Nanobody edits against ATP synthase subunit D

The target was ATP synthase subunit D from Planctomycetota.

Target sequence: MAKRKIKYTRTELKQQRDALKRFERYLPTLKLKQQQVQASILQTHQKVREMQQRVSETEGIISAYDGLYNDVAGVNFRKMATPNSVKTSTHSIAGVYVPHFKQIIFPSHDYSLFATAPWVDRALADLKKLNRQRAELKILQECLDLLAAELKKVMQRVNLFEKVMIPNTLENIRRIRIALGDQMTAGVARAKIAKAKLEQKEHAGSVEATAL

Starting nanobody: EVQLVESGGGLVQAGGSLRLFCAASGFTFGDNAFAWLRQAPGKRREWVADITSDGITRYADSVKDRFTISRDNAKNTVSLQMNSLKPEDTAIYFCARSIYLFTGDGKTYISVYYYWGQGTQVTVSS

Co-folded model of the target and the binder:
Amino acid sequence: MAKRKIKYTRTELKQQRDALKRFERYLPTLKLKQQQVQASILQTHQKVREMQQRVSETEGIISAYDGLYNDVAGVNFRKMATPNSVKTSTHSIAGVYVPHFKQIIFPSHDYSLFATAPWVDRALADLKKLNRQRAELKILQECLDLLAAELKKVMQRVNLFEKVMIPNTLENIRRIRIALGDQMTAGVARAKIAKAKLEQKEHAGSVEATAL
Amino acid sequence: EVQLVESGGGLVQAGGSLRLFCAASGFTFGDNAFAWLRQAPGKRREWVADITSDGITRYADSVKDRFTISRDNAKNTVSLQMNSLKPEDTAIYFCARSIYLFTGDGKTYISVYYYWGQGTQVTVSS
């Protein structure tokens, strides 16, 4: 834990005190960031739950068409309802860049040639709706993954400052103050002894000078 | 792609034991927390146990001292050892990936579950 030797000087004490001020100013901003990211996770999770409900409802509707999707000659529901692309943009949530659903693009089709069964356009529309909802859900889950990764990083930084950097700096300040105090005390004691010896020497030299 | 695949379910007599497994893929396993949830017929999905990335566990009161959740980071698996099984434990069991959100005191948390598998059926007969 004590990997760096510190100098027991007044200059080092000032450097440690300045570092402590910076760490103590920074820690509250990290804790605020943690709370902001957590709030964003809760908000995004609510959107995930709402979309999961919508997917479940649409899956229920699709189950009523079960078997019919395979029996319609000339209509490839799977191909027509499979998206060509899903378009996203990048948004910032709590300083984290996350995907945001913009658009889904399906293959074009001429279903007027397939309008021999009145349910066909409703069945295709419902299947497209399901695939849109599943795409939106996946994007929301990716957003949660990115926010969760950021939360872990922020918590690691909070722990670093709170449990390591600040306590170590406080301990360094304590050690330097004690060492500087000990040096001063020892210096005063040595000066006192030297003064006493110098006074003895002056007395002895004064006696010898008087004899001569 | 993110996947959680549950296995190890089956039929067991009351008082018996069963061990469930959850295989995880498509993400960094060791950085994540996991939970077991269950859904009995006609009931809402309920929390059973969870485990942090550091291995700290919690249990629902109804399963405390009978179930043990564990993780193997080398094999990317989470398991649930279920002992002294009761008919009330009959349910589909789901493995879920979770996020922990800490309260202002920093010591308590709630879990948010956002991925889970298809589940594995556990049936406990009288």

All structures, and the effect of every edit on the interface, were computed predictions rather than measurements.

The first mutant combined p.Ile99Met and p.Val112Gln in CDR3, and the modelled interface deteriorated sharply. In its parent, the starting nanobody, Ile99 lay against target Ile41 and Ala148, and Val112 against target His45. The mutant could not be placed reliably. Longer, more flexible side chains may have fitted these helical surfaces poorly, though neither edit could be blamed alone.

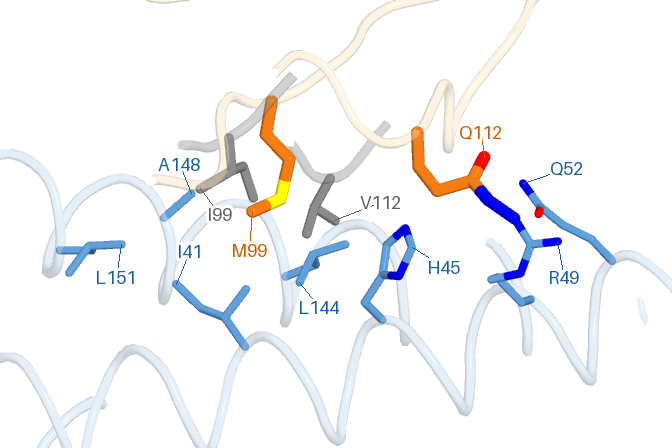
Edits p.Ile99Met and p.Val112Gln near target Ile41, His45 and Ala148, with old side chains in gray, new ones in orange and target residues in blue. Here and below, any dashes link polar atoms that lie close in one sampled model; only those that persist from model to model count as bonds in the text.

The CDR3 edit p.Tyr113Phe left predicted binding about the same and was not kept. Both residues hydrogen-bonded to target His45 through the backbone, an interaction that did not need the tyrosine hydroxyl.

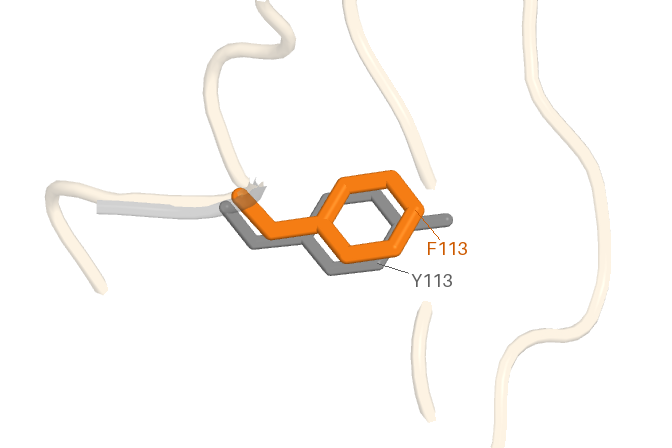
Edit p.Tyr113Phe, with no target residue near enough to draw.

With p.Arg97Asn, at the base of CDR3, binding was predicted to be severely impaired. Arg97 had formed a salt bridge with target Asp145, whereas the mutant had no dependable binding position. Asparagine probably lacked both the reach and the charge to replace it.

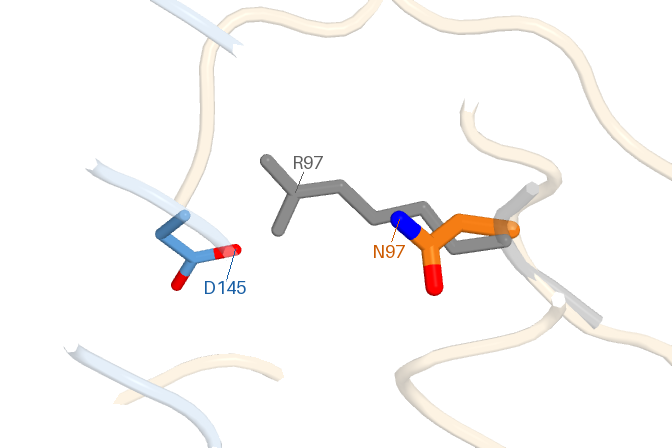
Edit p.Arg97Asn overlaid on the parent's pose, with target Asp145.

Next came p.Ile99Leu in CDR3, which was predicted to impair binding. Isoleucine's packing against target Ile41 and Ala148 gave way to an uncertain pose. Leucine is equally large and similarly hydrophobic, so the position of the side chain's branch appeared to matter.

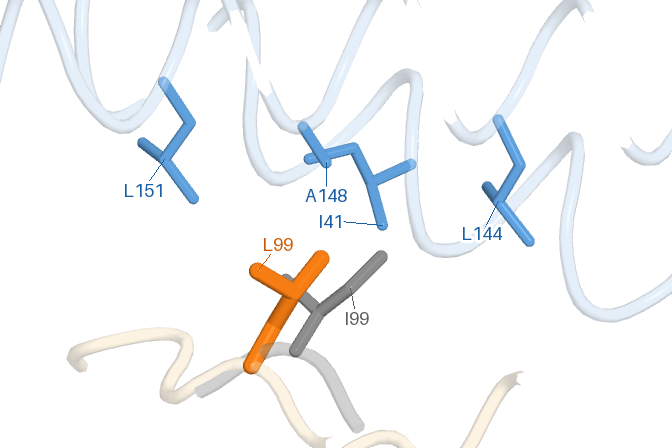
Edit p.Ile99Leu with target Ile41, Leu144, Ala148 and Leu151.

The CDR3 mutant p.Arg97Tyr showed a large deterioration of the modelled interface. No trustworthy pose emerged. Tyrosine is long and can donate a hydrogen bond, but its neutral ring presumably could not substitute for arginine's charge pairing with target Asp145.

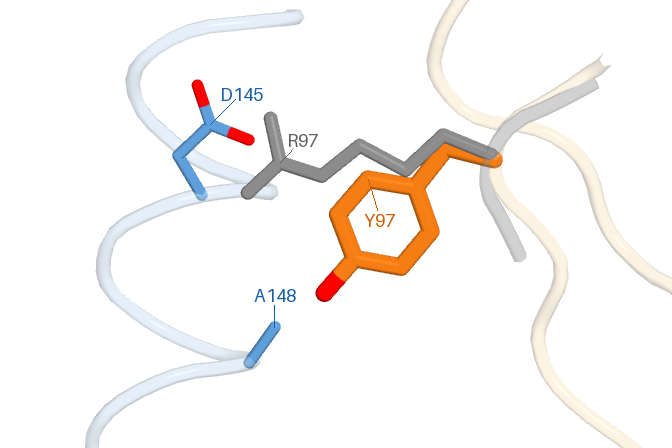
Edit p.Arg97Tyr overlaid on the parent's pose, with target Asp145 and Ala148.

After p.Tyr114Gly in CDR3, the modelled interface deteriorated greatly. Tyr114 had rested against target Leu144 and Asp145, hydrogen-bonded to that aspartate and made a backbone hydrogen bond to target Gln141. The mutant's placement was uncertain. Glycine removed the whole side chain and may also have loosened the loop.

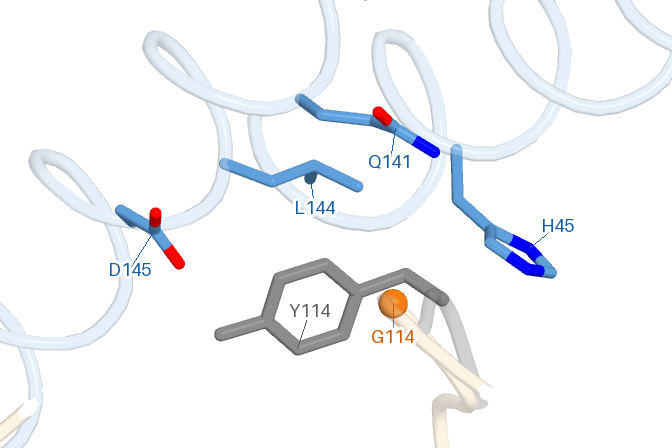
Edit p.Tyr114Gly overlaid on the parent's pose, with target His45, Gln141, Leu144 and Asp145.

The edit p.Arg97His in CDR3 was predicted to impair binding heavily, and the starting nanobody remained the parent. Again the complex could not be modelled with confidence. Histidine is shorter than arginine and mostly uncharged at neutral pH, so all three replacements pointed to a need for the salt bridge with target Asp145.

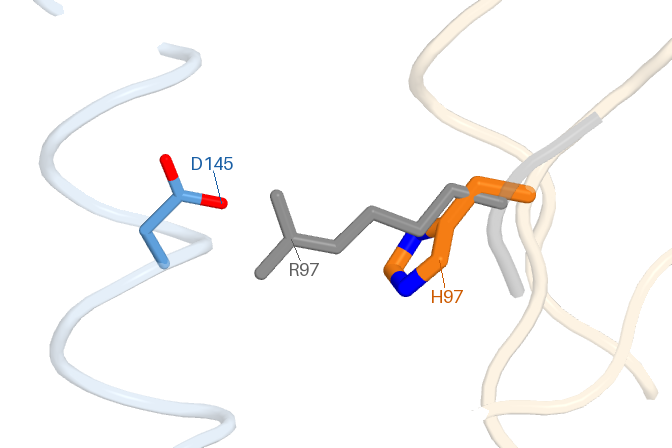
Edit p.Arg97His with target Asp145.

With p.Thr103Asp in CDR3, the modelled interface improved, and this mutant became the parent. Neither residue held a consistent contact with the target. Elsewhere, binder Tyr114 gained packing against target Gln141, while framework Trp116 lost its packing against target Gln52. An indirect effect on loop shape or charge was possible, but the contacts did not establish a cause.

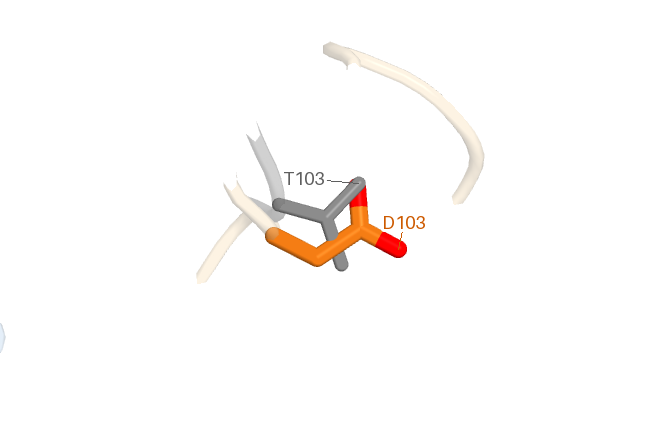
Edit p.Thr103Asp, with no target residue within drawing range.

Pairing p.Asn32Lys in CDR1 with p.Phe102Tyr in CDR3 was predicted to improve binding, and both edits were carried forward. Lys32, like the asparagine, only grazed target Asp145. Tyr102 preserved phenylalanine's backbone hydrogen bond to target Gln38 and its packing against target Met155. A positive charge near the aspartate or an added hydroxyl near the target's glutamines might have helped, but the two contributions were not separated.

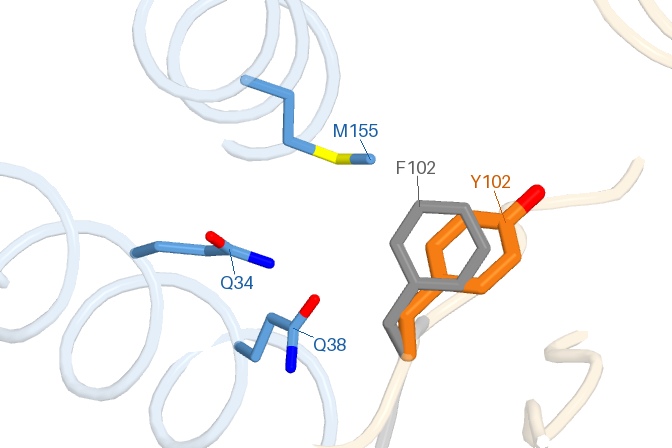
Edit p.Phe102Tyr with target Gln34, Gln38 and Met155.

The CDR1 edit p.Lys32Ala made the modelled interface deteriorate markedly and was discarded. Lysine's marginal contact with target Asp145 disappeared, the nanobody shifted, and binder Tyr113 lost its backbone hydrogen bond to target His45. Since asparagine and lysine had both supported the pose, a polar side chain reaching toward the aspartate seemed more important than so light a contact suggested.

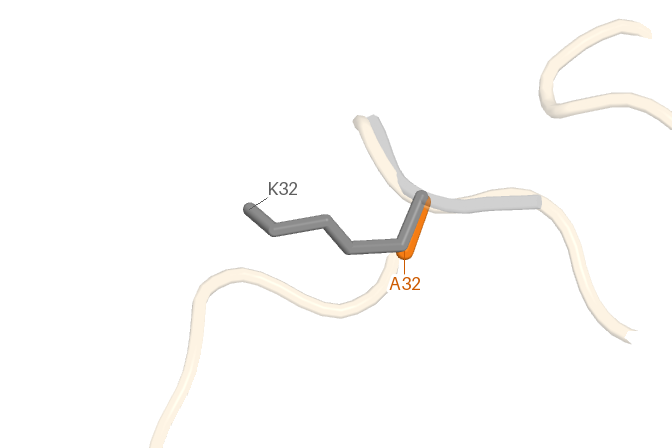
Edit p.Lys32Ala with the parent overlaid on the mutant's pose and no target residue near enough to draw.

Together, p.Ile99Glu and p.Tyr102Leu in CDR3 were predicted to impair binding severely. In the parent, Ile99 sat against target Ile41, Leu144 and Ala148, while Tyr102 engaged target Gln38 and Met155. The mutant had no reliable pose. Burying a carboxylate in a hydrophobic patch was a likely cost, although losing the aromatic ring could also have contributed.

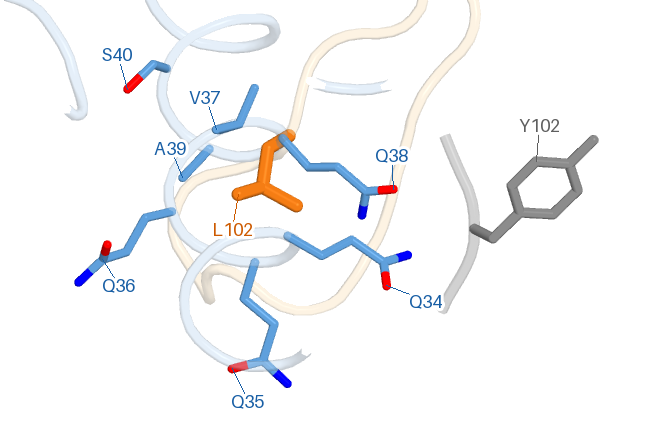
Edit p.Tyr102Leu overlaid on the parent's pose, with target residues Gln34 through Ser40.

The modelled interface improved with p.Tyr113Pro in CDR3, giving a new parent. Proline retained the backbone hydrogen bond to target His45, and binder Trp116 gained packing against target Val48. Tyrosine, phenylalanine and proline had all supported that bond, so the advantage may have come from proline restricting the backbone to a suitable shape.

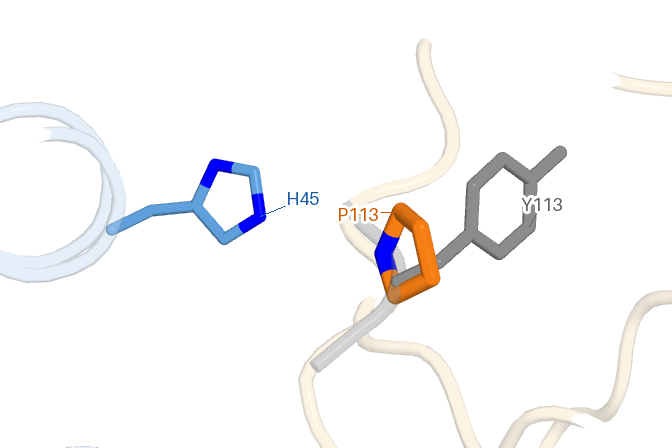
Edit p.Tyr113Pro with target His45.

The mutant p.Tyr100Pro, also in CDR3, showed no appreciable change in predicted binding, and the parent stayed. Old and new residues alike only brushed target Leu151, suggesting that the aromatic ring contributed little there.

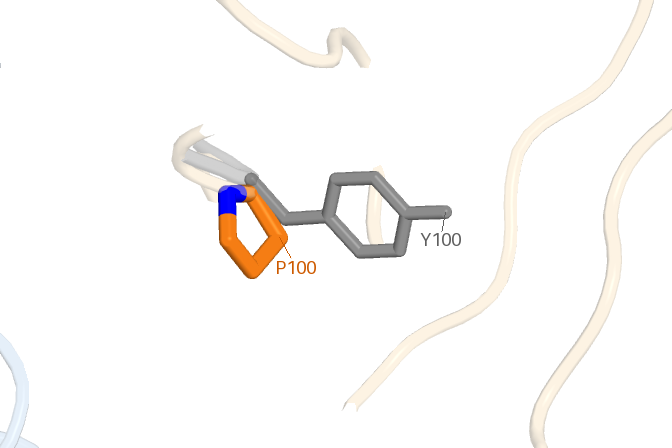
Edit p.Tyr100Pro, with no target residue close enough to show.

When p.Ile110Asp and p.Val112Thr were combined in CDR3, the modelled interface deteriorated substantially. Position 110 had no persistent target contact before or after, and Thr112 lay against target His45 as valine had. Binder Tyr102 gained packing against target Leu151, but the salt bridge from binder Asp31 to target Lys152 was lost. So was the packing of binder Leu101 and Tyr115 against target Ile41 and Asp145, respectively. Making two hydrophobic positions polar may have disturbed the loop, with each edit's share unknown.

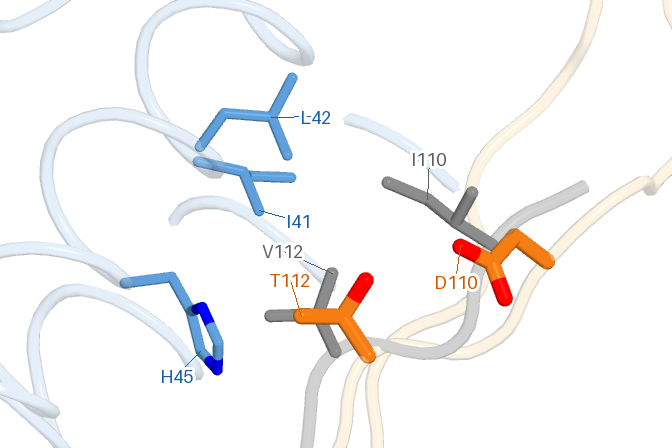
Edits p.Val112Thr and p.Ile110Asp with target Ile41, Leu42 and His45.

In CDR2, p.Ser53Asp left the modelled interface essentially unchanged and was not adopted. Neither residue steadily touched the target, so the added charge probably had no partner to attract or repel.

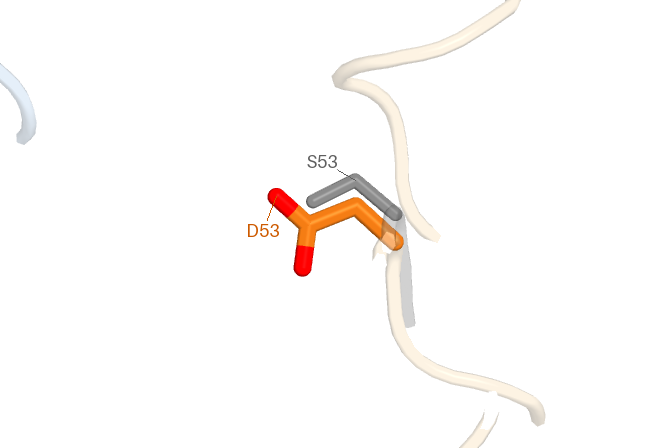
Edit p.Ser53Asp, with no target residue within drawing range.

Predicted binding held level with p.Asp54Gly in CDR2, and the parent was retained. The position made no lasting target contact in either form. Binder Trp116 gained a hydrogen bond to target Gln52, without evident benefit.

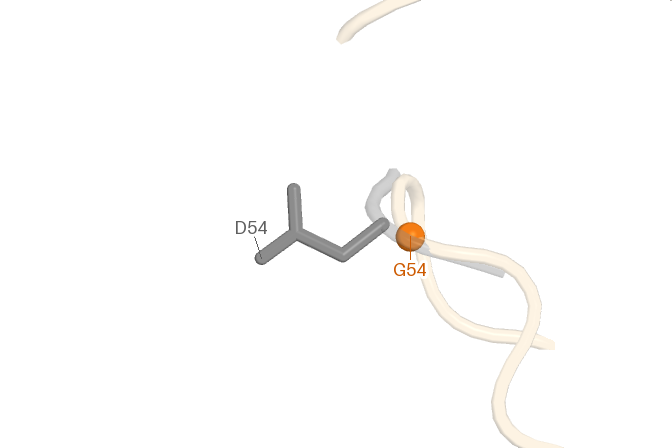
Edit p.Asp54Gly, with no target residue near enough to draw.

The CDR1 edit p.Ala33Ser made little difference to the modelled interface and was set aside. Neither alanine nor serine engaged the target consistently, and the extra hydroxyl appeared to be tolerated.

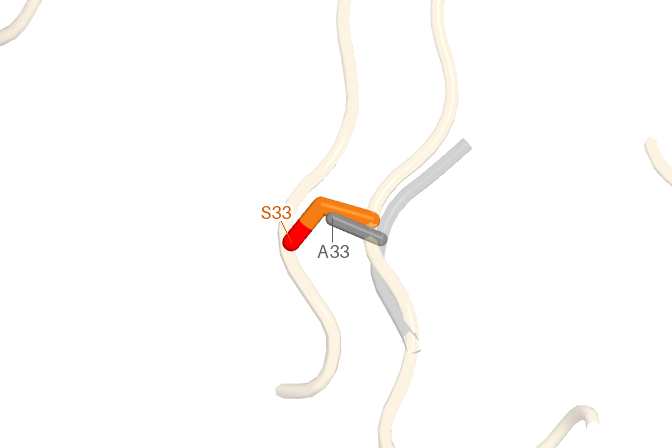
Edit p.Ala33Ser, with no target residue close enough to show.

With p.Gly30Ser in CDR1, predicted binding stayed much as it was, and the edit was not kept. Glycine had made no stable contact with the target, and serine added none.

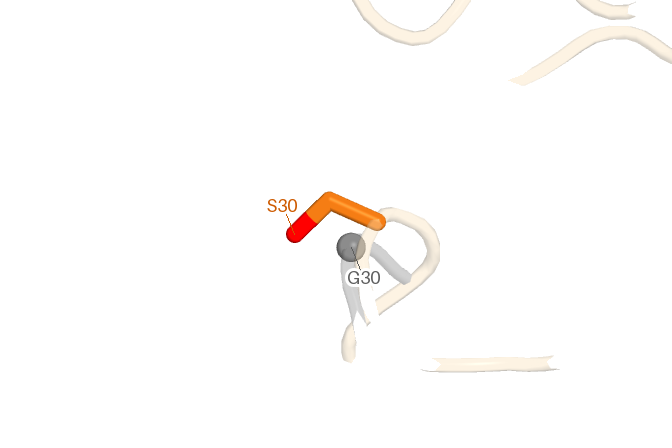
Edit p.Gly30Ser, with no target residue within drawing range.

The best design overall carried p.Asn32Lys, p.Phe102Tyr, p.Thr103Asp and p.Tyr113Pro. Its interface was modelled with confidence and was predicted to be greatly improved over that of the starting nanobody.

Final sequence: EVQLVESGGGLVQAGGSLRLFCAASGFTFGDKAFAWLRQAPGKRREWVADITSDGITRYADSVKDRFTISRDNAKNTVSLQMNSLKPEDTAIYFCARSIYLYDGDGKTYISVPYYWGQGTQVTVSS

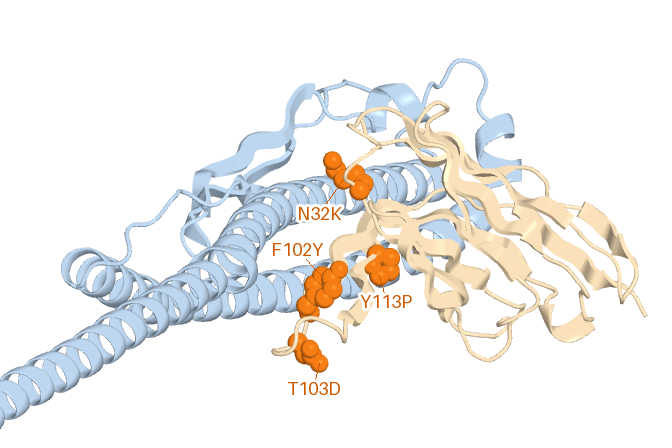
The whole final complex, with the target in pale blue, the binder in pale orange and side chains that differ from the start as orange spheres.

The predictions favored a binder that laid CDR3 across the target's helices, with hydrophobic packing supported by charge pairs. Binder Ile99 supplied a beta-branched side chain for target Ile41, Leu144 and Ala148. Binder Leu101 covered target Gln38, Ile41 and Leu42, binder Val112 met target His45, and framework Trp116 lay against target Val48 and Gln52. Target Asp145 was best served by the binder's long, positive Arg97, hydrogen-bonding Tyr114 and Tyr115, and a polar residue such as lysine at position 32. Binder Asp31 provided the negative partner for target Lys152.

The predictions also favored aspartate at binder position 103 and proline at 113, and the best design kept an aromatic ring at 102 against target Met155. They disfavored neutral replacements for Arg97, leucine at 99, glycine at 114 and alanine at 32. Methionine or glutamate at 99, leucine at 102 and polar residues at 110 and 112 also looked best avoided, though these were tried only in pairs. The edits tried at binder positions 30, 33, 53, 54 and 100 made little predicted difference.